A methionine on a short strand sits at the centre of this site, flanked by a helix bearing an aspartate. The target is a Rho termination factor N-terminal domain-containing protein from Sphingomonas, and the binder is a nanobody. All structures and outcomes here are computed predictions of the interface, not measurements.

Target: MKKIYLIGAAMVGTKLRYPSDGVIETSPEQADDLVKAGLARVDDLDSLKVDELRAIALAESVSVGPAVLKDDLIAAIRARRQNKA

Starting nanobody: QVQLVESGGGSVQAGGSLRLSCAASGNTSNLAFVGWFRQGPGKEREGVASILRRGGSTYYTDSVKGRFTISQDNAKNTIYLQMNSLKPEDTAMYFCAGIELPEELGEPYPGDVYWGRGTQVTVSS

Predicted complex (target, then binder):
């Protein structure tokens, strides 16, 4: 299973899904299809270091304080992705 | 915009076959997916099959695997659902849906998904 997030509305398998659904777990084959089509991106946030997460937050325009815990930083990035699209 | 028109529905006895067509017209260049959905009496609409138009990847709900085949004819802008070994449980209104690629960041709202009016499939035992 792979974690992804959607860029716009898409079929994940036979289900119509939306960015507002948040993190989606699906088969590696389906995830690769969606990513290649430009409709999804991989969510690997849990495996990243805090410095890497802060760089992502900056790049994706997620405002966080300097004392934010790792789990809160991940949640803020995911919330932005879920609401952005 | 995009218009979708389903055809090919009808009544058939269990074990029979039908082929549904979904003809797409208008500006179809941005359609990424076409999917078939169905809604039985008193039930919520459920996805049946989908095709990613670029690359041709197909997906099916478990209850139809091995019996239904989705395909496309890009020259005719038409998506087909071949339904074999039909069962009474397949009785439903069948809809096709087209899902457009988001322009840049894309937001899910009514303009990104187009629905046909549906075609009735009735399978008698």
């Amino acid at each position: 299973m792979k974690k992804i997030y959607l860029i716009g509305a898409a079929m994940v398998g036979t289900k119509l899904r939306y960015p507002s659904d948040g993190v989606i777990e699906t088969s590696p084959e389906q995830a690769d299809d969606l990513v290649k089509a430009g409709l999804a991106r991989v969510d690997d946030l849990d495996s990243l270091k805090v410095d890497e997460l802060r760089a992502i937050a900056l790049a994706e325009s997620v405002s966080v304080g300097p004392a934010v815990l790792k789990d809160d930083l991940i949640a803020a990035i995911r919330a932005r992705r879920q609401n952005k699209a | 915009q995009v218009q979708l028109v389903e055809s090919g529905g009808g009544s058939v006895q269990a074990g029979g076959s039908l082929r549904l067509s979904c003809a797409a017209s208008g500006n179809t260049s941005n359609l990424a997916f076409v999917g078939w959905f169905r809604q039985g009496p008193g039930k919520e609409r459920e996805g049946v099959a989908s095709i990613l138009r670029r690359g041709g990847s197909t997906y099916y709900t478990d209850s139809v695997k091995g019996r239904f085949t989705i395909s496309q004819d890009n020259a005719k802008n038409t998506i087909y659902l071949q339904m074999n070994s039909l069962k009474p449980e397949d009785t439903a209104m069948y809809f096709c849906a087209g899902i457009e690629l988001p322009e840049e960041l894309g937001e899910p709202y009514p303009g990104d998904v187009y629905w046909g009016r549906g075609t009735q499939v009735t399978v008698s035992s």

Numbering runs sequentially along each chain, without an antibody scheme. Residues belong to the binder unless marked "target". Each round mutates the template, the best design so far.

Round 1. In CDR3, G106 grazes target I7 and A85, while E107 has no lasting contact. How do G106→F and E107→Y alter the interaction?

Result: The predicted interaction is essentially unaltered, so the template stays. P108 picks up target I7, but neither ring settles on the target, which may explain the tie.

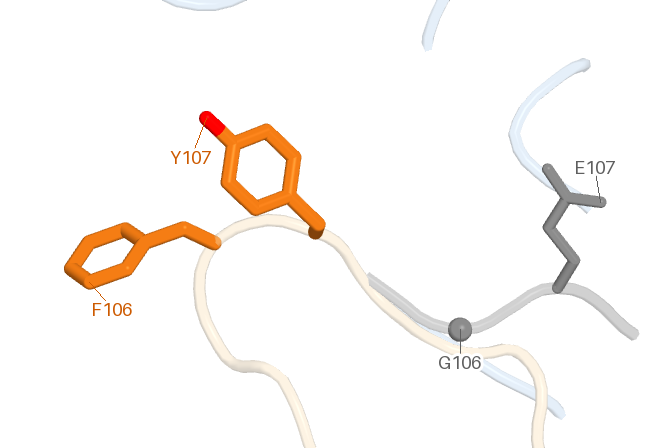
G106→F and E107→Y, with no target residue near enough to draw; close-ups show old side chains gray, new ones orange and target residues blue. Here and below, any dashes link polar atoms that lie close in one sampled model; the text counts only contacts that most of the models share.

Round 2. In CDR3, P102 rests on target I7, G8 and L39, and P108 on target A85. True or false: P102→H with P108→L would outperform the template.

Result: False, it is predicted to underperform. L108 reaches target G38, but H102 holds nothing and V113 leaves target L16. The prolines may help shape the loop.

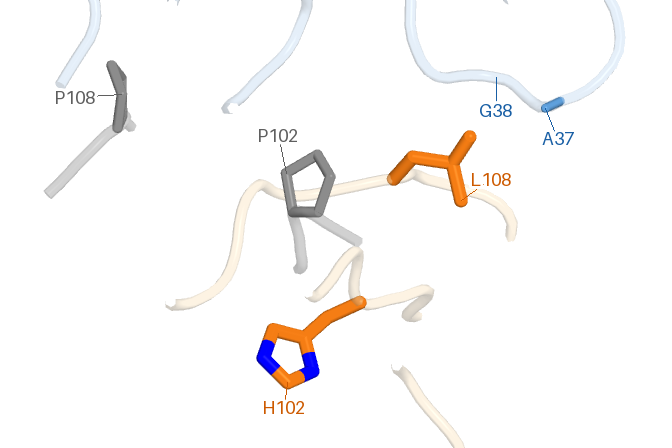
P102→H and P108→L near target A37 and G38.

Round 3. L105 makes no stable contact, and G106 only brushes the target. Do L105→V and G106→F reduce affinity?

Result: No, predicted affinity seems steady, and the template remains. P108 meets target K84, but neither new residue engages, suggesting that this stretch contributes little.

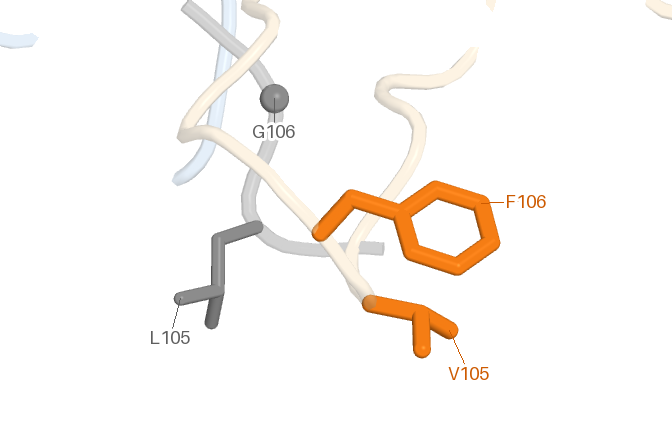
L105→V and G106→F, with no target residue in range.

Round 4. F33 in CDR1 covers target A10, M11, L34 and L39. Y59 in CDR2 lies on target G13 and Q30 and hydrogen-bonds to target D33, while L105 is free. How do F33→W, Y59→H and L105→F alter the interaction?

Result: The modelled interaction is diminished. W33 cedes target A10 to I99, and F105 stays free. H59 still packs but loses the hydrogen bond, perhaps because histidine is too short.

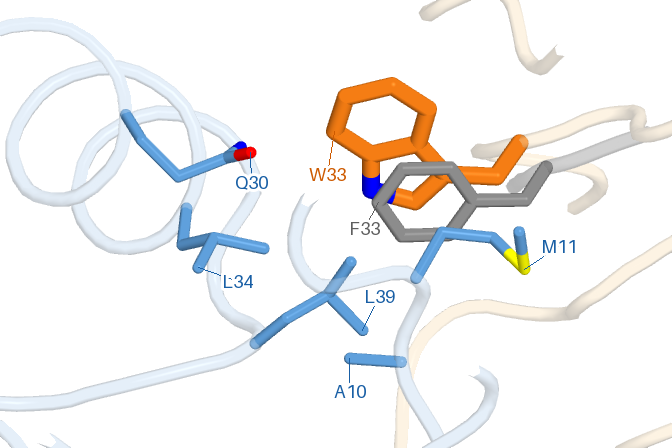
F33→W among target A10, M11, L34 and L39.

Round 5. Y59 bonds to target D33, while CDR3's L101 and V113 touch target L39 and L16, respectively. True or false: Y59→F, L101→P and V113→F together would beat the template.

Result: False, the variant is predicted to fall far behind, with no reliable pose. Removing the tyrosine hydroxyl, kinking the loop or crowding target L16 could each contribute.

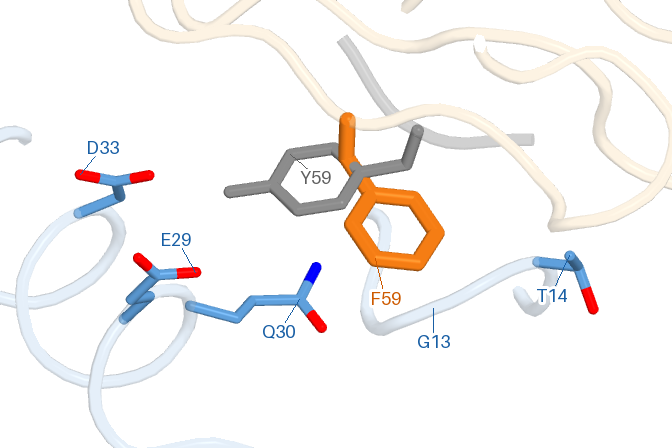
Y59→F near target G13, Q30 and D33.

Round 6. F33 and CDR3's I99 both touch target M11. I99 also meets target A9 and shares target L16 with V113. Do F33→L, I99→F and V113→N reduce affinity?

Result: Yes, predicted affinity drops sharply, and no dependable complex emerges. Reshaping three hydrophobic contacts at once may spoil the fit.

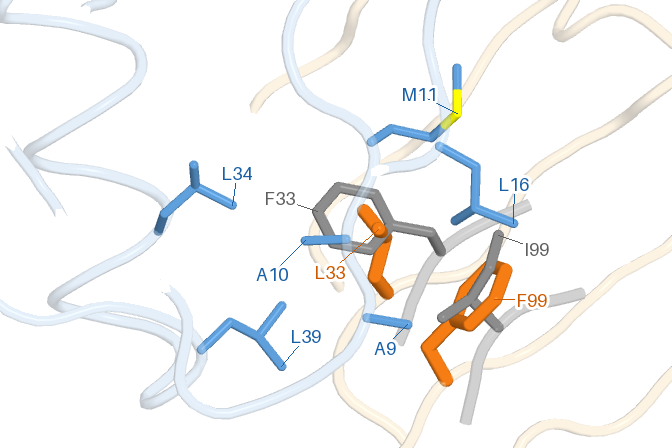
F33→L and I99→F around target A9, M11 and L16.

Round 7. CDR1's A32 skims target L39, F33 covers target M11, and CDR2's L52 lies against target D33 and A37. How do A32→P, F33→Y and L52→E alter the interaction?

Result: The computed interaction is greatly diminished, and the pose is uncertain. Repulsion between glutamate and target D33 is one plausible cause.

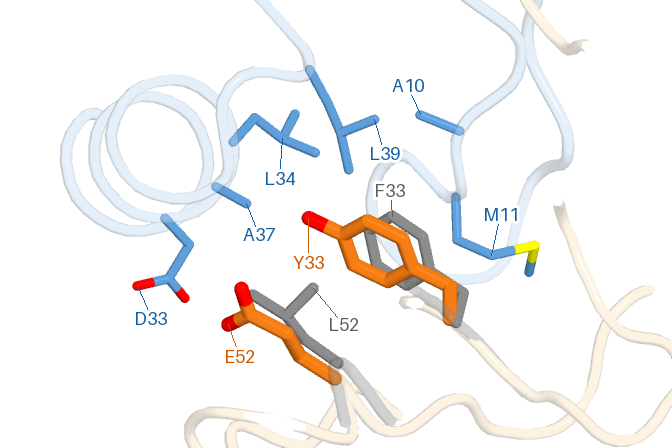
F33→Y and L52→E near target M11, D33 and A37.

Round 8. S50 in CDR2 touches target M11 and hydrogen-bonds to the backbone of target G13. L101 meets target L39, and E107 is free. True or false: S50→L, L101→E and E107→R would improve on the template.

Result: False, the prediction is far worse, without a trustworthy pose. Leucine cannot make serine's bond, and glutamate probably suits target L39 poorly.

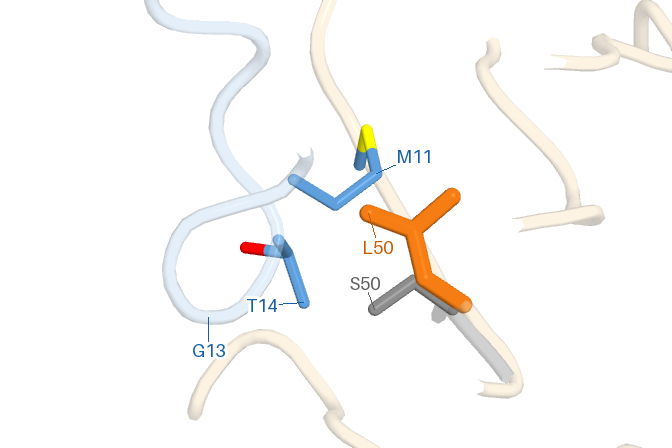
S50→L beside target M11, G13 and T14.

Round 9. The hydroxyls of S50 and Y59 bond to target G13 and D33, respectively. Do S50→A and Y59→F reduce affinity?

Result: Yes, expected affinity falls steeply, and the binder has no convincing placement. Only two hydroxyls are removed, so at least one probably matters.

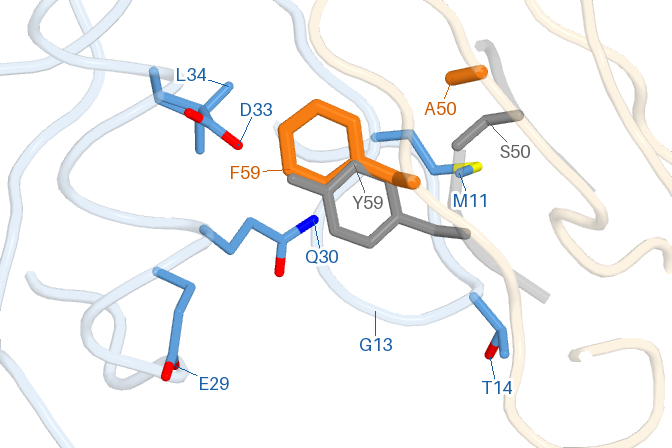
S50→A and Y59→F near target M11, G13 and D33.

Round 10. F33 fills the hydrophobic patch around target M11, and CDR2's S57 hydrogen-bonds to target D33. How do F33→K and S57→N alter the interaction?

Result: The predicted interaction is much diminished, with no credible pose. Burying lysine's charge would be costly, and asparagine may not reproduce serine's bond.

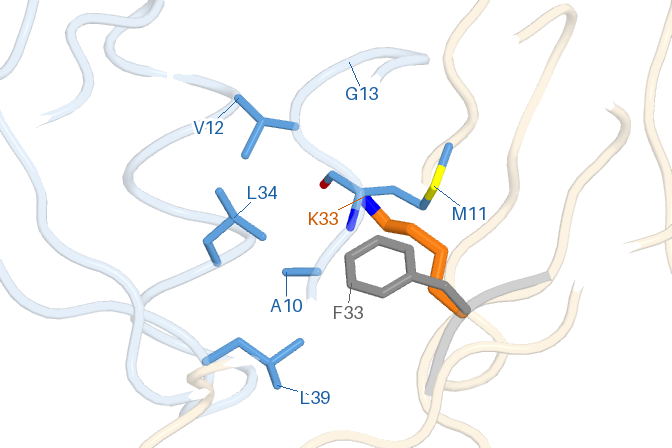
F33→K facing target M11, L34 and L39.

Round 11. L52 lies on the target helix, P102 touches target I7, G8 and L39, and L105 is free. True or false: L52→V, P102→S and L105→E would outperform the template.

Result: False, the variant is modelled to underperform. V52 only grazes target D33, S102 and E105 hold nothing, and F33 loses target A10. Valine may be too short to reach target A37.

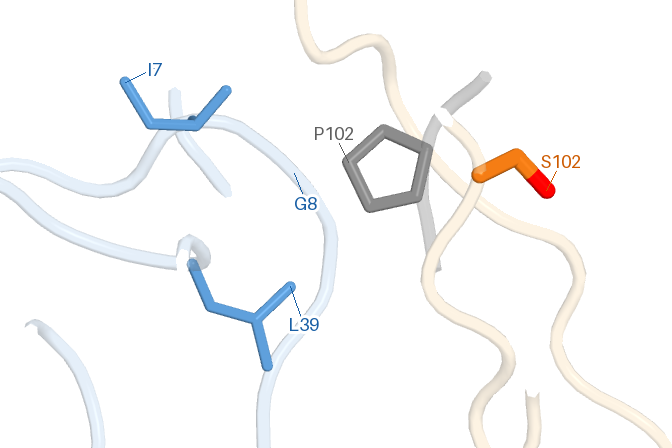
P102→S beside target I7, G8 and L39.

Round 12. S50 bonds to target G13, L52 meets target D33 and A37, and P108 touches target A85. Do S50→D, L52→N and P108→F reduce affinity?

Result: Yes, computed affinity plunges, and the pose is unreliable. Aspartate beside target M11 and asparagine on the helix could both replace nonpolar contact with poorly satisfied polar groups.

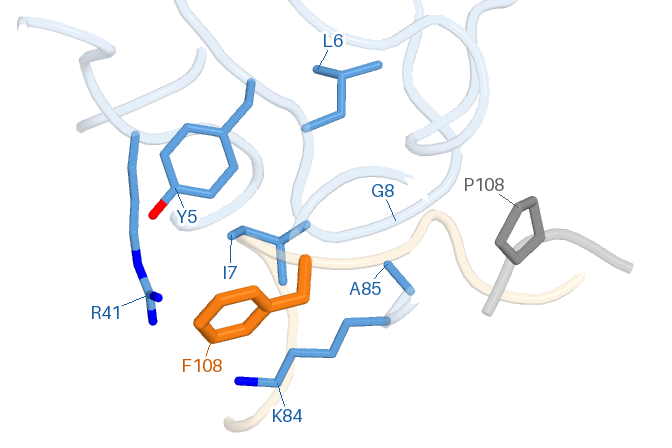
P108→F near target I7, K84 and A85.

Round 13. F33 sits against target A10, M11, L34 and L39, P102 meets target I7, G8 and L39, and E107 is free. How do F33→Y, P102→N and E107→L alter the interaction?

Result: Predicted strength is about unaltered, so the template stays, although the pose shifts. Y33 keeps target A10 and L39 and bonds to the backbone of target M11, while N102 and L107 hold nothing. G47 and Y59 gain bonds to the backbone of target T14 and G13. These may offset the lost bonds from S50 to target G13 and from S57 and Y59 to target D33.

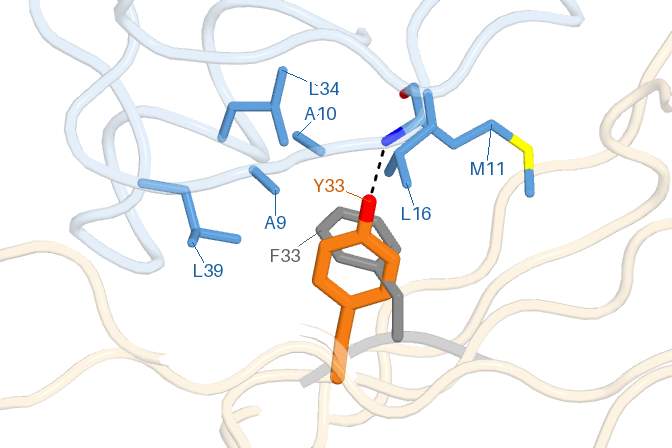
F33→Y among target A10, M11 and L39.

Round 14. L52 touches target D33 and A37. In CDR3, G111 has no stable contact and V113 meets target L16. True or false: L52→F, G111→S and V113→A would beat the template.

Result: True, the variant is predicted to outperform it and becomes the template. In a shifted pose, F52 and A113 keep their partners, and S111 brushes target A9 and Y18. I99, L101 and Y109 gain target A10, A37 and I7, respectively, while F33 loses target A10, S50 target M11, and I99 target L16. A broad ring may suit the helix, but no mutation can be credited alone.

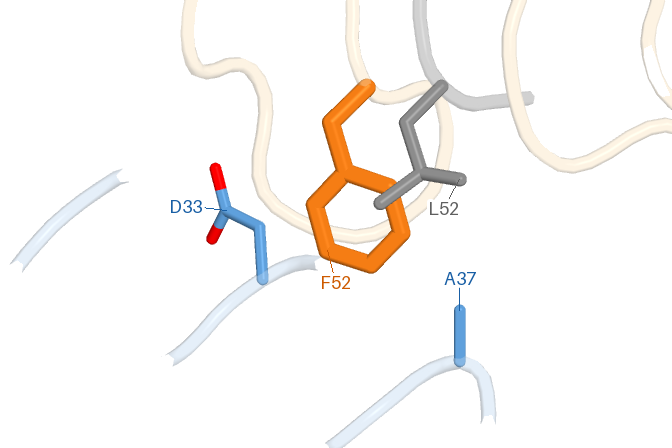
L52→F against target D33 and A37.

Round 15. A32 now has no lasting contact, and S57 hydrogen-bonds to target E29 and D33. Do A32→R and S57→R reduce affinity?

Result: Yes, predicted affinity falls heavily, with no secure pose. Despite its complementary charge, arginine may be too long for serine's place by the acidic pair.

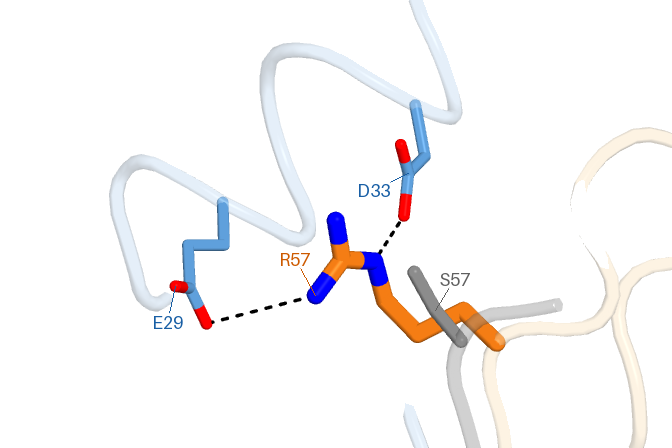
S57→R near target E29 and D33.

Round 16. F33 touches target M11, L34 and L39, while CDR3's D112 lies against target Y18 and hydrogen-bonds to it. How do F33→Q and D112→H alter the interaction?

Result: The modelled interaction is enhanced, and both mutations enter the template. Q33 still meets target M11 and L39 and adds a bond to the backbone of target M11. H112 merely grazes target A9. S50 regains target M11, F52 gains target L34, and S111 replaces P110 in backbone pairing with target A9, while L101 and Y109 lose their recent gains. Glutamine plausibly satisfies the strand's edge without burying a charge, though its effect is not isolated.

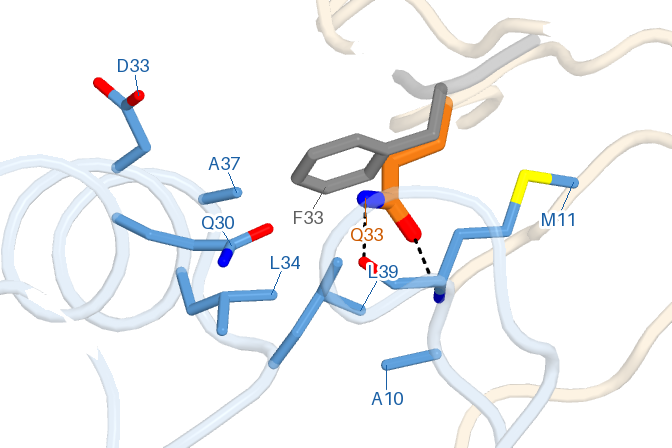
F33→Q beside target M11, L34 and L39.

Round 17. CDR1's V34 skims target M11, F52 covers target D33, L34 and A37, and Y59 bonds to target D33. True or false: V34→T, F52→P and Y59→L would outperform the template.

Result: False, the variant is predicted to be far weaker. T34 still skims target M11, but P52 leaves the helix. L59 keeps target G13 and Q30 without the bond. S57 turns its side chain to target E29, holding target D33 only through its backbone. The weakened grip on the helix is the likely cause.

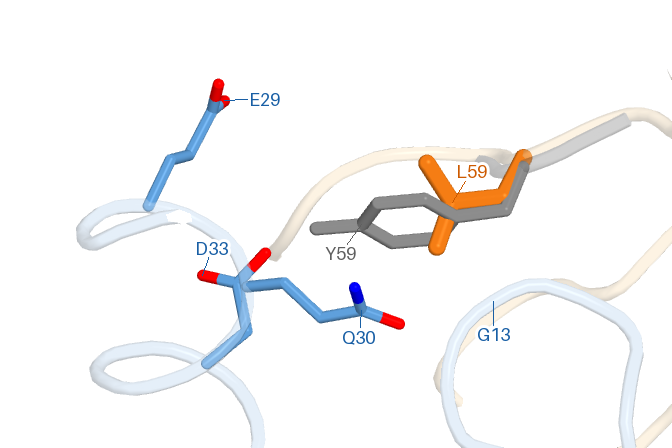
Y59→L near target G13, Q30 and D33.

The best design comes from round 16 and carries F33→Q, L52→F, G111→S, D112→H and V113→A. It is predicted to bind far better than the start, with a confidently modelled interface.

Final nanobody: QVQLVESGGGSVQAGGSLRLSCAASGNTSNLAQVGWFRQGPGKEREGVASIFRRGGSTYYTDSVKGRFTISQDNAKNTIYLQMNSLKPEDTAMYFCAGIELPEELGEPYPSHAYWGRGTQVTVSS

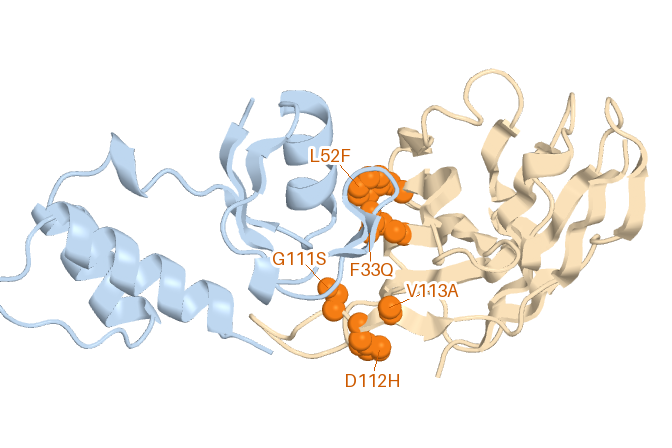
The final complex, with the target pale blue, the binder pale orange and mutated side chains as orange spheres.

The predictions favor a binder that surrounds target M11 and bonds to the nearby backbone. That means an uncharged donor such as glutamine at 33, serine at 50 for target G13, and backbone pairing from 111 to target A9. Along the helix, they favor a large hydrophobic residue at 52, with S57 and Y59 bonding to target D33. Nonpolar F37, I99, L101, A113 and W115 together cover target M11, L16 and L39, while positions 105 to 107 seem to offer little.

Since mutations always came in groups, the warnings are inferences. Avoid charges at 33, 50 and 101, short or polar residues at 52, longer side chains at 57, and losing the tyrosine hydroxyl at 59.